Reading nanobody edits against an XRE family regulator

The target is a transcriptional regulator of the XRE family from Pseudomonadota, possibly just one domain of the protein. The binder is a 126-residue nanobody, numbered sequentially along its chain rather than by an antibody scheme.

Target sequence: MRIDARYLKQLRRYRGLSQERLSDGCIDAGHYVSLSSIKRAEAGKCILYRTAGNLARYFNISVESLMGKDD

Starting nanobody: QVQLQESGGGLVQAGGSLTLSCAVSGLNSRILALGWFRQAPGKEREFVAAINVLRGSTYYTDSVKGRFTISRDNAKNTVFLQMNSLKPEDTAVYYCAADSTGIISSATKASAVDYWGQGTQVTVSS

Co-folded model of the target and the binder:
Amino acid sequence: MRIDARYLKQLRRYRGLSQERLSDGCIDAGHYVSLSSIKRAEAGKCILYRTAGNLARYFNISVESLMGKDD
Amino acid sequence: QVQLQESGGGLVQAGGSLTLSCAVSGLNSRILALGWFRQAPGKEREFVAAINVLRGSTYYTDSVKGRFTISRDNAKNTVFLQMNSLKPEDTAVYYCAADSTGIISSATKASAVDYWGQGTQVTVSS
Repeated sequence: MRIDARYLKQLRRYRGLSQERLSDGCIDAGHYVSLSSIKRAEAGKCILYRTAGNLARYFNISVESLMGKDD
Repeated sequence: QVQLQESGGGLVQAGGSLTLSCAVSGLNSRILALGWFRQAPGKEREFVAAINVLRGSTYYTDSVKGRFTISRDNAKNTVFLQMNSLKPEDTAVYYCAADSTGIISSATKASAVDYWGQGTQVTVSS
């Protein structure tokens, strides 16, 4: 699936995180997301549904919001 | 600690205009939306308008579209609600709201809001 790459980058930078620190934070929170998956997602490439779900859980938002589908 | 303080309420004649302000302090990186709700006497607190702090997208309840405008001054951490063409039906206590999900819309219940201001009274007379 494809998420909003620009929004993911905004969410990450808003928390002051590098891509590496985001991956570490997701893993530490129990929501496995690899560094390579974050790099792919921010490059606009497809990622697994599970990976998108784990990112959404880390940020406490819906997968729909992460896809750019507000409301 | 996130704190929200509304100002700018008052008495205004129907057809008039009013600008509400919400001073936001202690904003943290988990807050993704800021907005306004209102509560008329005897009614439930209802959504009015919201802005996503990252995307800048705005949302309005149908009854205020075209009349109300939400905006934000990033430098001062202040959210505004410009209210034009005011009607007696707009009379309510207006509350500033902050939320970590980034989505506040007409479907959003007040119970989903993370932080509230103390409210400011807006009274629109005939």

The site on the target includes Y7, Q10, L11, Y14, R15, F59 and S65 in helices, and D4, N60, I61, S62 and G68 through D71 in loops. Structures and outcomes alike are computed rather than measured, with each effect judged at a predicted interface. Every edit is in the binder, and each design is compared with the reference, the best design so far, initially the starting nanobody.

L32F alters a CDR1 leucine that rests against target L11 and Y14. Is this variant predicted to bind worse than the reference? Yes, it is worse. No reliable pose emerges, perhaps because a rigid ring cannot fit where the leucine sits.

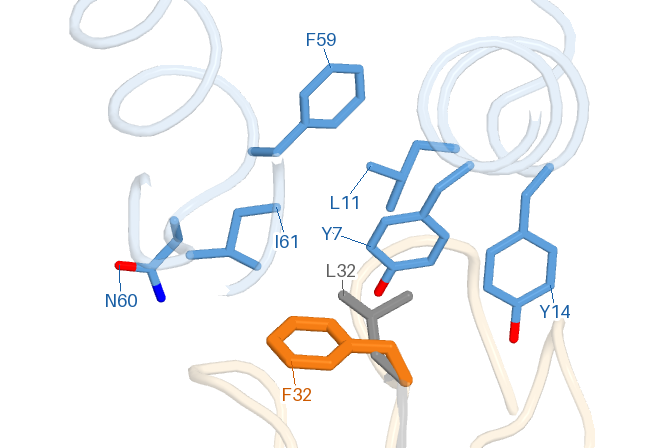
L32F laid onto the earlier pose near target L11 and Y14, with the old side chain gray, the new one orange and target residues blue. The close-ups each come from a single predicted structure, whose polar contacts are dashed; only those that persist from model to model count as bonds in the text.

In I31M+L32V+Y59K, binder I31 has a backbone hydrogen bond to target Y14, L32 lies against target L11 and Y14, and CDR2's Y59 against target D70. If built, would this design be expected to outbind the reference? Probably not; it would fall short. Its placement is uncertain, and the three edits cannot be judged separately.

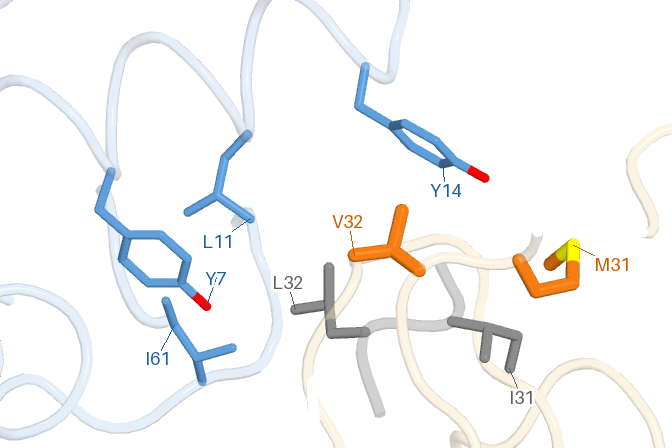
L32V and I31M near target Y7, L11, Y14 and I61.

R30N replaces a CDR1 arginine that sits close to another positive charge, target R15. Does it disrupt the modelled association? Yes, association suffers, and the pose is unresolved. Removing a repulsion should help, so charge alone does not explain this result.

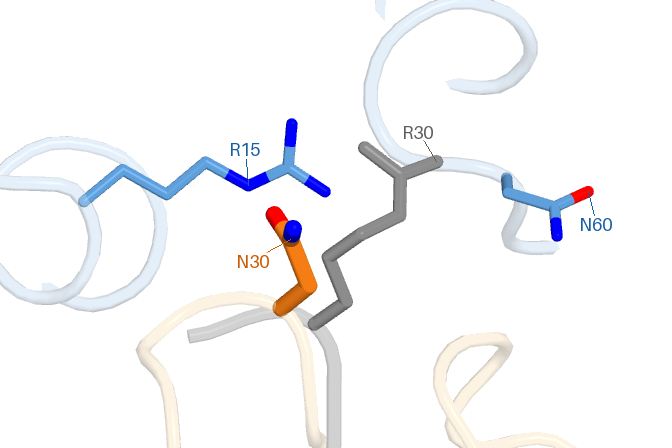
R30N near target R15 and N60.

T101V changes a CDR3 threonine that grazes target N60, I61 and S65. Does the variant hold the target more tightly? Seemingly not; its predicted grip loosens, with no dependable pose. Valine keeps the shape but lacks the hydroxyl, which may matter near these partly polar neighbours.

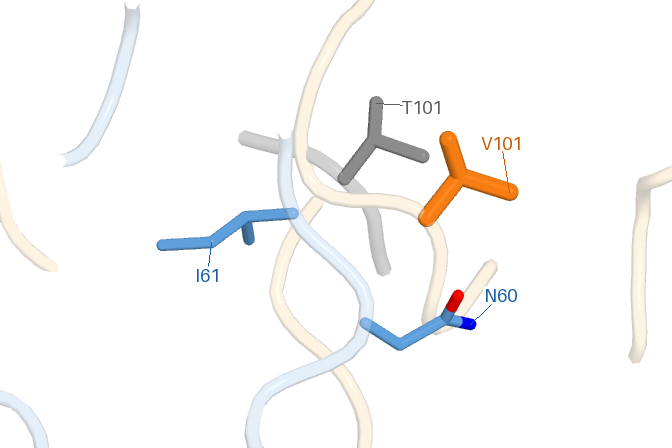
T101V near target N60 and I61.

S29G removes a CDR1 side chain that lies against target Y14 and R15. Is predicted binding worse than the reference's? No, it is better, and this design becomes the reference. G29 only brushes those residues. Binder R55 gains contact with target G68, while backbone hydrogen bonds from binder N28 to target Y14 and binder L54 to target Q10 disappear. Glycine may let the loop settle more comfortably, though the contacts alone do not show why it wins.

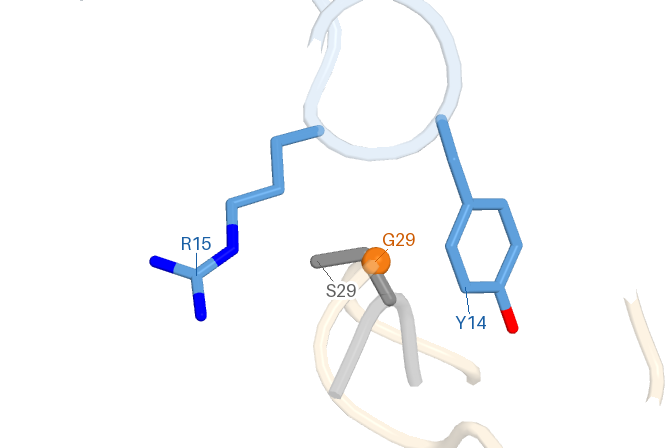
S29G near target Y14 and R15.

G29P+I31M+L54V changes that glycine, the I31 whose backbone bonds to target Y14, and a CDR2 leucine nestled among target Y7, Q10, L11 and Y14. Would this design be expected to beat the reference? Probably not; it falls far short and has no trustworthy pose. Proline may constrain the loop and valine may underfill the patch, but neither is tested alone.

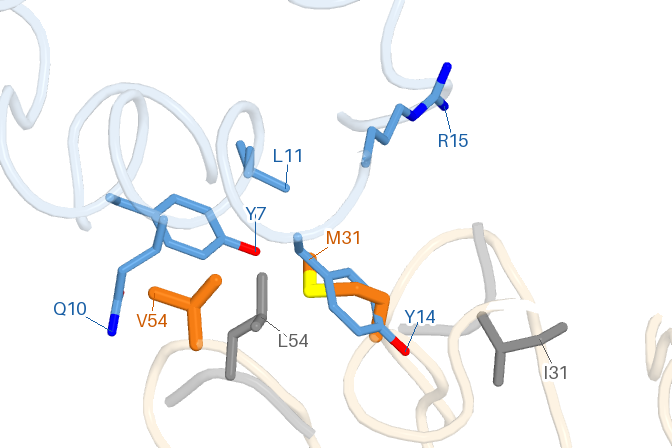
L54V and I31M laid onto the earlier pose near target Y7, Q10, L11, Y14 and R15.

S100T adds a methyl group to a CDR3 serine that now just skims target F59 and N60. Does it disturb the computed association? Yes, association weakens, and the binder cannot be placed with confidence. Since the hydroxyl remains, the added branch is the likely problem.

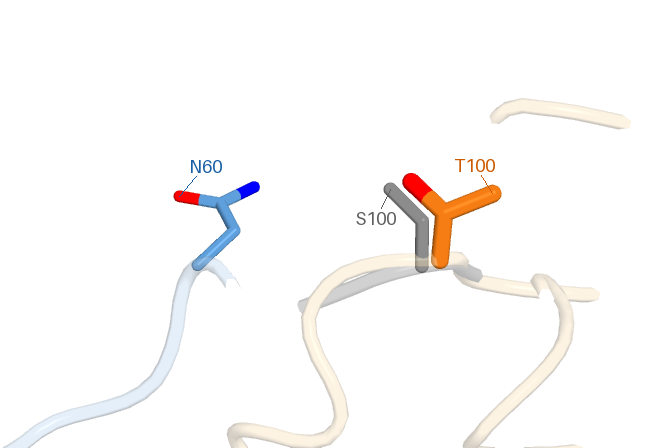
S100T near target N60.

In V53L+T101Y+S105H, CDR2's V53 leans on target Y14, while in CDR3, T101 grazes target N60 and I61 and S105 grazes target D71. Is a tighter hold predicted? Seemingly not; the grip loosens greatly, leaving no clear pose. All three side chains grow, so crowding is plausible, but its source is unknown.

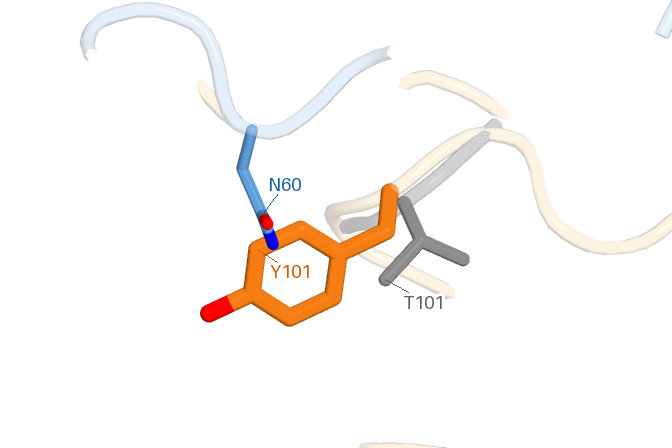
T101Y laid onto the earlier pose near target N60.

S105K puts a positive charge in place of the serine that lightly touches target D71. Is this variant computed to bind worse? No, it is about equivalent, and the reference stays. The lysine finds no lasting partner, and binder R55 loses contact with target G68. A nearby acid, possibly mobile at the chain's end, does not guarantee a salt bridge.

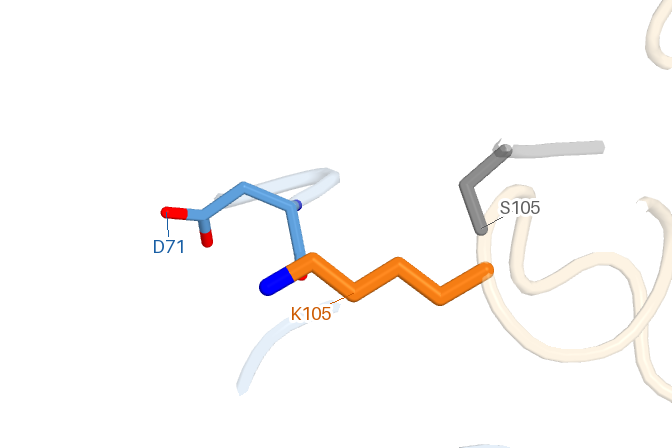
S105K near target D71.

S100W returns to the serine at the edge of target F59 and N60. Assuming it were built, would it outbind the reference? Probably not; it is predicted to fall far short, without a credible pose. Threonine does poorly here and tryptophan much more so, suggesting little spare room.

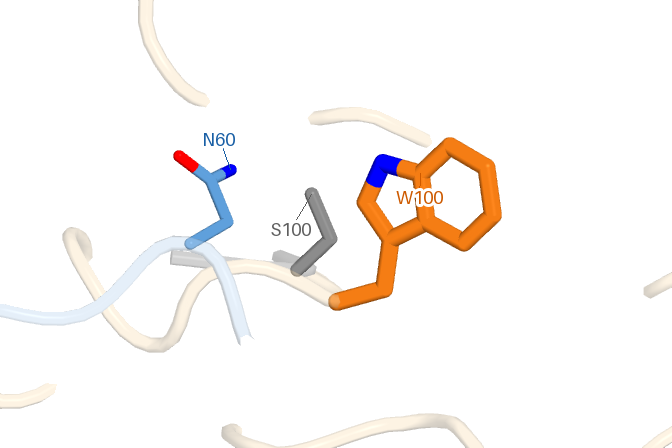
S100W laid onto the earlier pose near target N60.

D99L swaps an acid for a hydrophobic residue at a CDR3 position with no regular target contact. Does it disrupt association in the model? No, association is greatly promoted, and this design becomes the reference. L99 makes no steady contact either. However, the backbone bonds from binder N28 to target Y14 and binder L54 to target Q10 return, and the backbone of binder S100 bonds to target N60. Packing is lost between binder R30 and target R15, and between binder L32 and target L11. The effect looks indirect, perhaps a better arrangement of the loops.

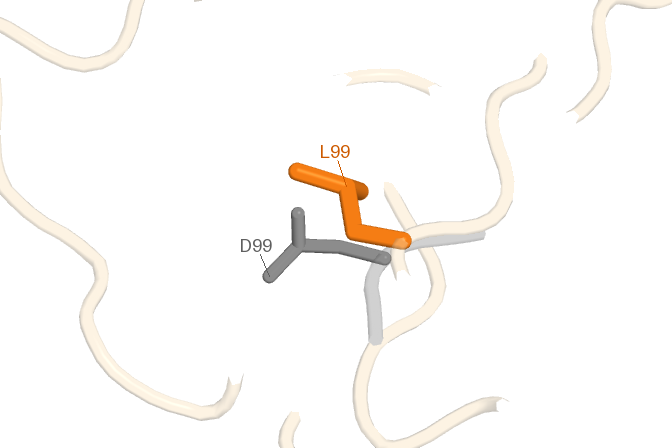
D99L, with no target residue close enough to draw.

A112K changes another CDR3 residue with no steady hold on the target. Does the variant grip more tightly? Seemingly not; its predicted grip stays similar, and the edit is not kept. The lysine also stays clear of the target, presumably facing solvent.

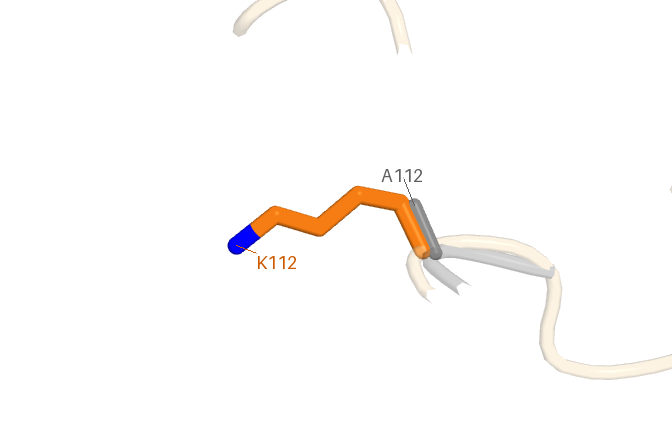
A112K, with no target residue close enough to draw.

R55N replaces a CDR2 arginine that forms salt bridges with target D4 and D70, lies against Y7 and G68, and hydrogen-bonds to the target backbone at S65. Is the variant predicted to bind worse? Yes, far worse, with no secure pose. Short, neutral asparagine probably cannot span these partners or balance the acids.

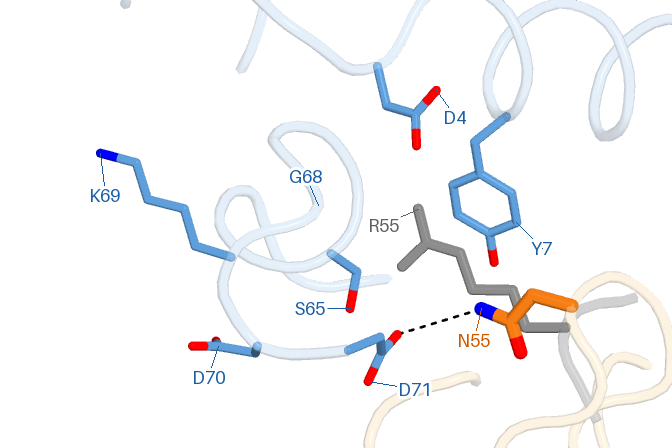
R55N near target D4, Y7, S65, G68 and D70.

R55Y puts an aromatic ring in place of the same arginine, beside target D4, Y7 and D70. Would it be expected to surpass the reference? Probably not; it too falls far short and lacks a convincing pose. Size and a hydroxyl seem no substitute for arginine's charge and flexible reach.

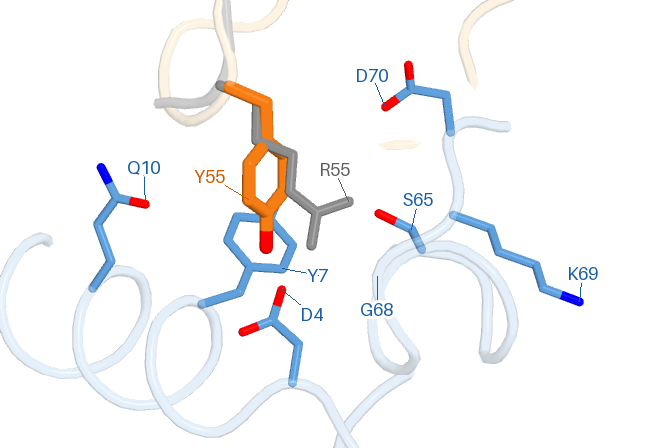
R55Y laid onto the earlier pose near target D4, Y7, S65 and D70.

In A33N+I103K+A107S, only CDR3's I103 has steady target contacts, with I61 and S62; A33 is in CDR1 and A107 in CDR3. Do these edits disrupt the modelled association? No, they promote it, and all three enter the reference. K103 keeps contact with target I61, presumably through its hydrocarbon stem, while N33 and S107 remain off the interface. The backbone of binder G29 gains a hydrogen bond to target R15. That may help, but no single edit can be credited.

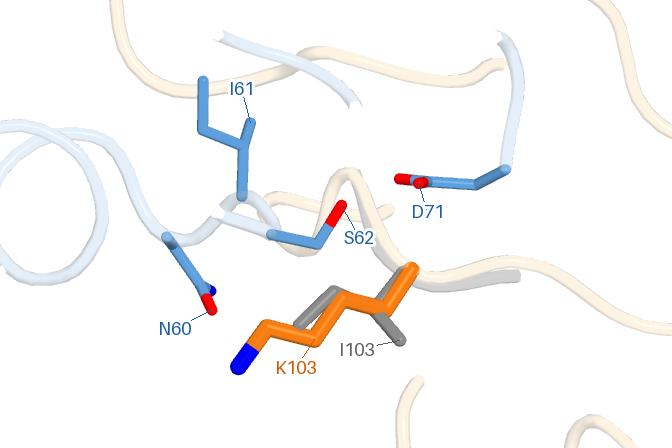
I103K near target N60, I61, S62 and D71.

In L32F+N52D+L54Y, binder L32 rests on target Y14, CDR2's N52 brushes target Y7, and L54 sits among target Y7, Q10, L11 and Y14. Is the computed hold tighter? Seemingly not; it loosens sharply, and the pose is undetermined. L32F has already fared poorly alone, though the second ring, or a new acid near target D4, could also contribute.

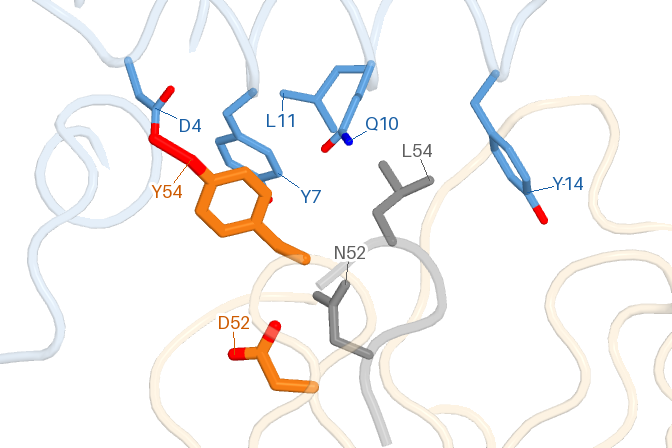
L54Y and N52D near target D4, Y7, Q10, L11 and Y14.

L54Y now stands alone, replacing the leucine held by target Y7, Q10, L11 and Y14. Is predicted binding worse than the reference's? Yes, far worse, again without a reliable pose. This edit could account for the previous drop by itself, probably because tyrosine is too bulky for the space.

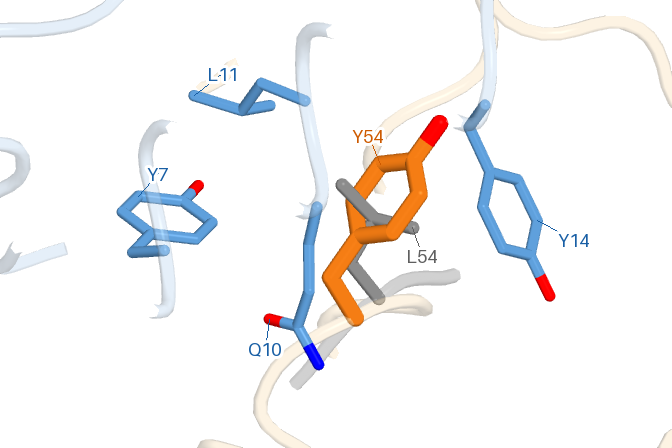
L54Y near target Y7, Q10, L11 and Y14.

L54I exchanges that leucine for its isomer, among the same four target residues. If built, would it be expected to beat the reference? Probably not; they would be about even, so leucine stays. I54 keeps all four contacts, although binder G29 loses its bond to target R15. The patch appears to accept either branching at this size.

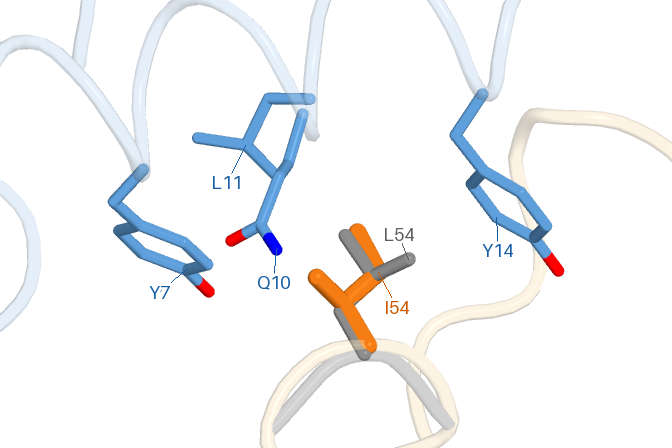
L54I near target Y7, Q10, L11 and Y14.

The best design is S29G+A33N+D99L+I103K+A107S. It is predicted to bind far better than the start, and its interface is modelled with confidence.

Final nanobody: QVQLQESGGGLVQAGGSLTLSCAVSGLNGRILNLGWFRQAPGKEREFVAAINVLRGSTYYTDSVKGRFTISRDNAKNTVFLQMNSLKPEDTAVYYCAALSTGKISSSTKASAVDYWGQGTQVTVSS

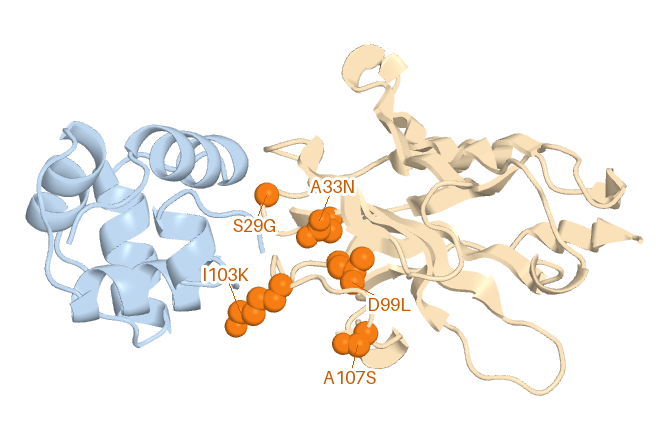
The final complex, with the target pale blue, the binder pale orange and side chains that differ from the start as orange spheres.

The predictions favor a binder that covers the target's Y7, Q10, L11 and Y14 patch with modest aliphatic side chains: leucine or isoleucine at binder position 54, flanked by L32 and V53. They favor arginine at 55, reaching target D4 and the S65 backbone. CDR1 does best with glycine at 29 and R30 retained, its backbone bonding to target Y14 and R15. In CDR3, small S100 and the G102 backbone bond to target N60, K103 rests on target I61, and leucine is preferred to aspartate at 99 despite making no steady contact.

The same predictions argue against aromatic rings at binder positions 32, 54, 55 and 100, against asparagine at 30 or 55, and against even the small changes S100T and T101V. Lysine at 105 or 112, where it finds no partner, offers no expected gain.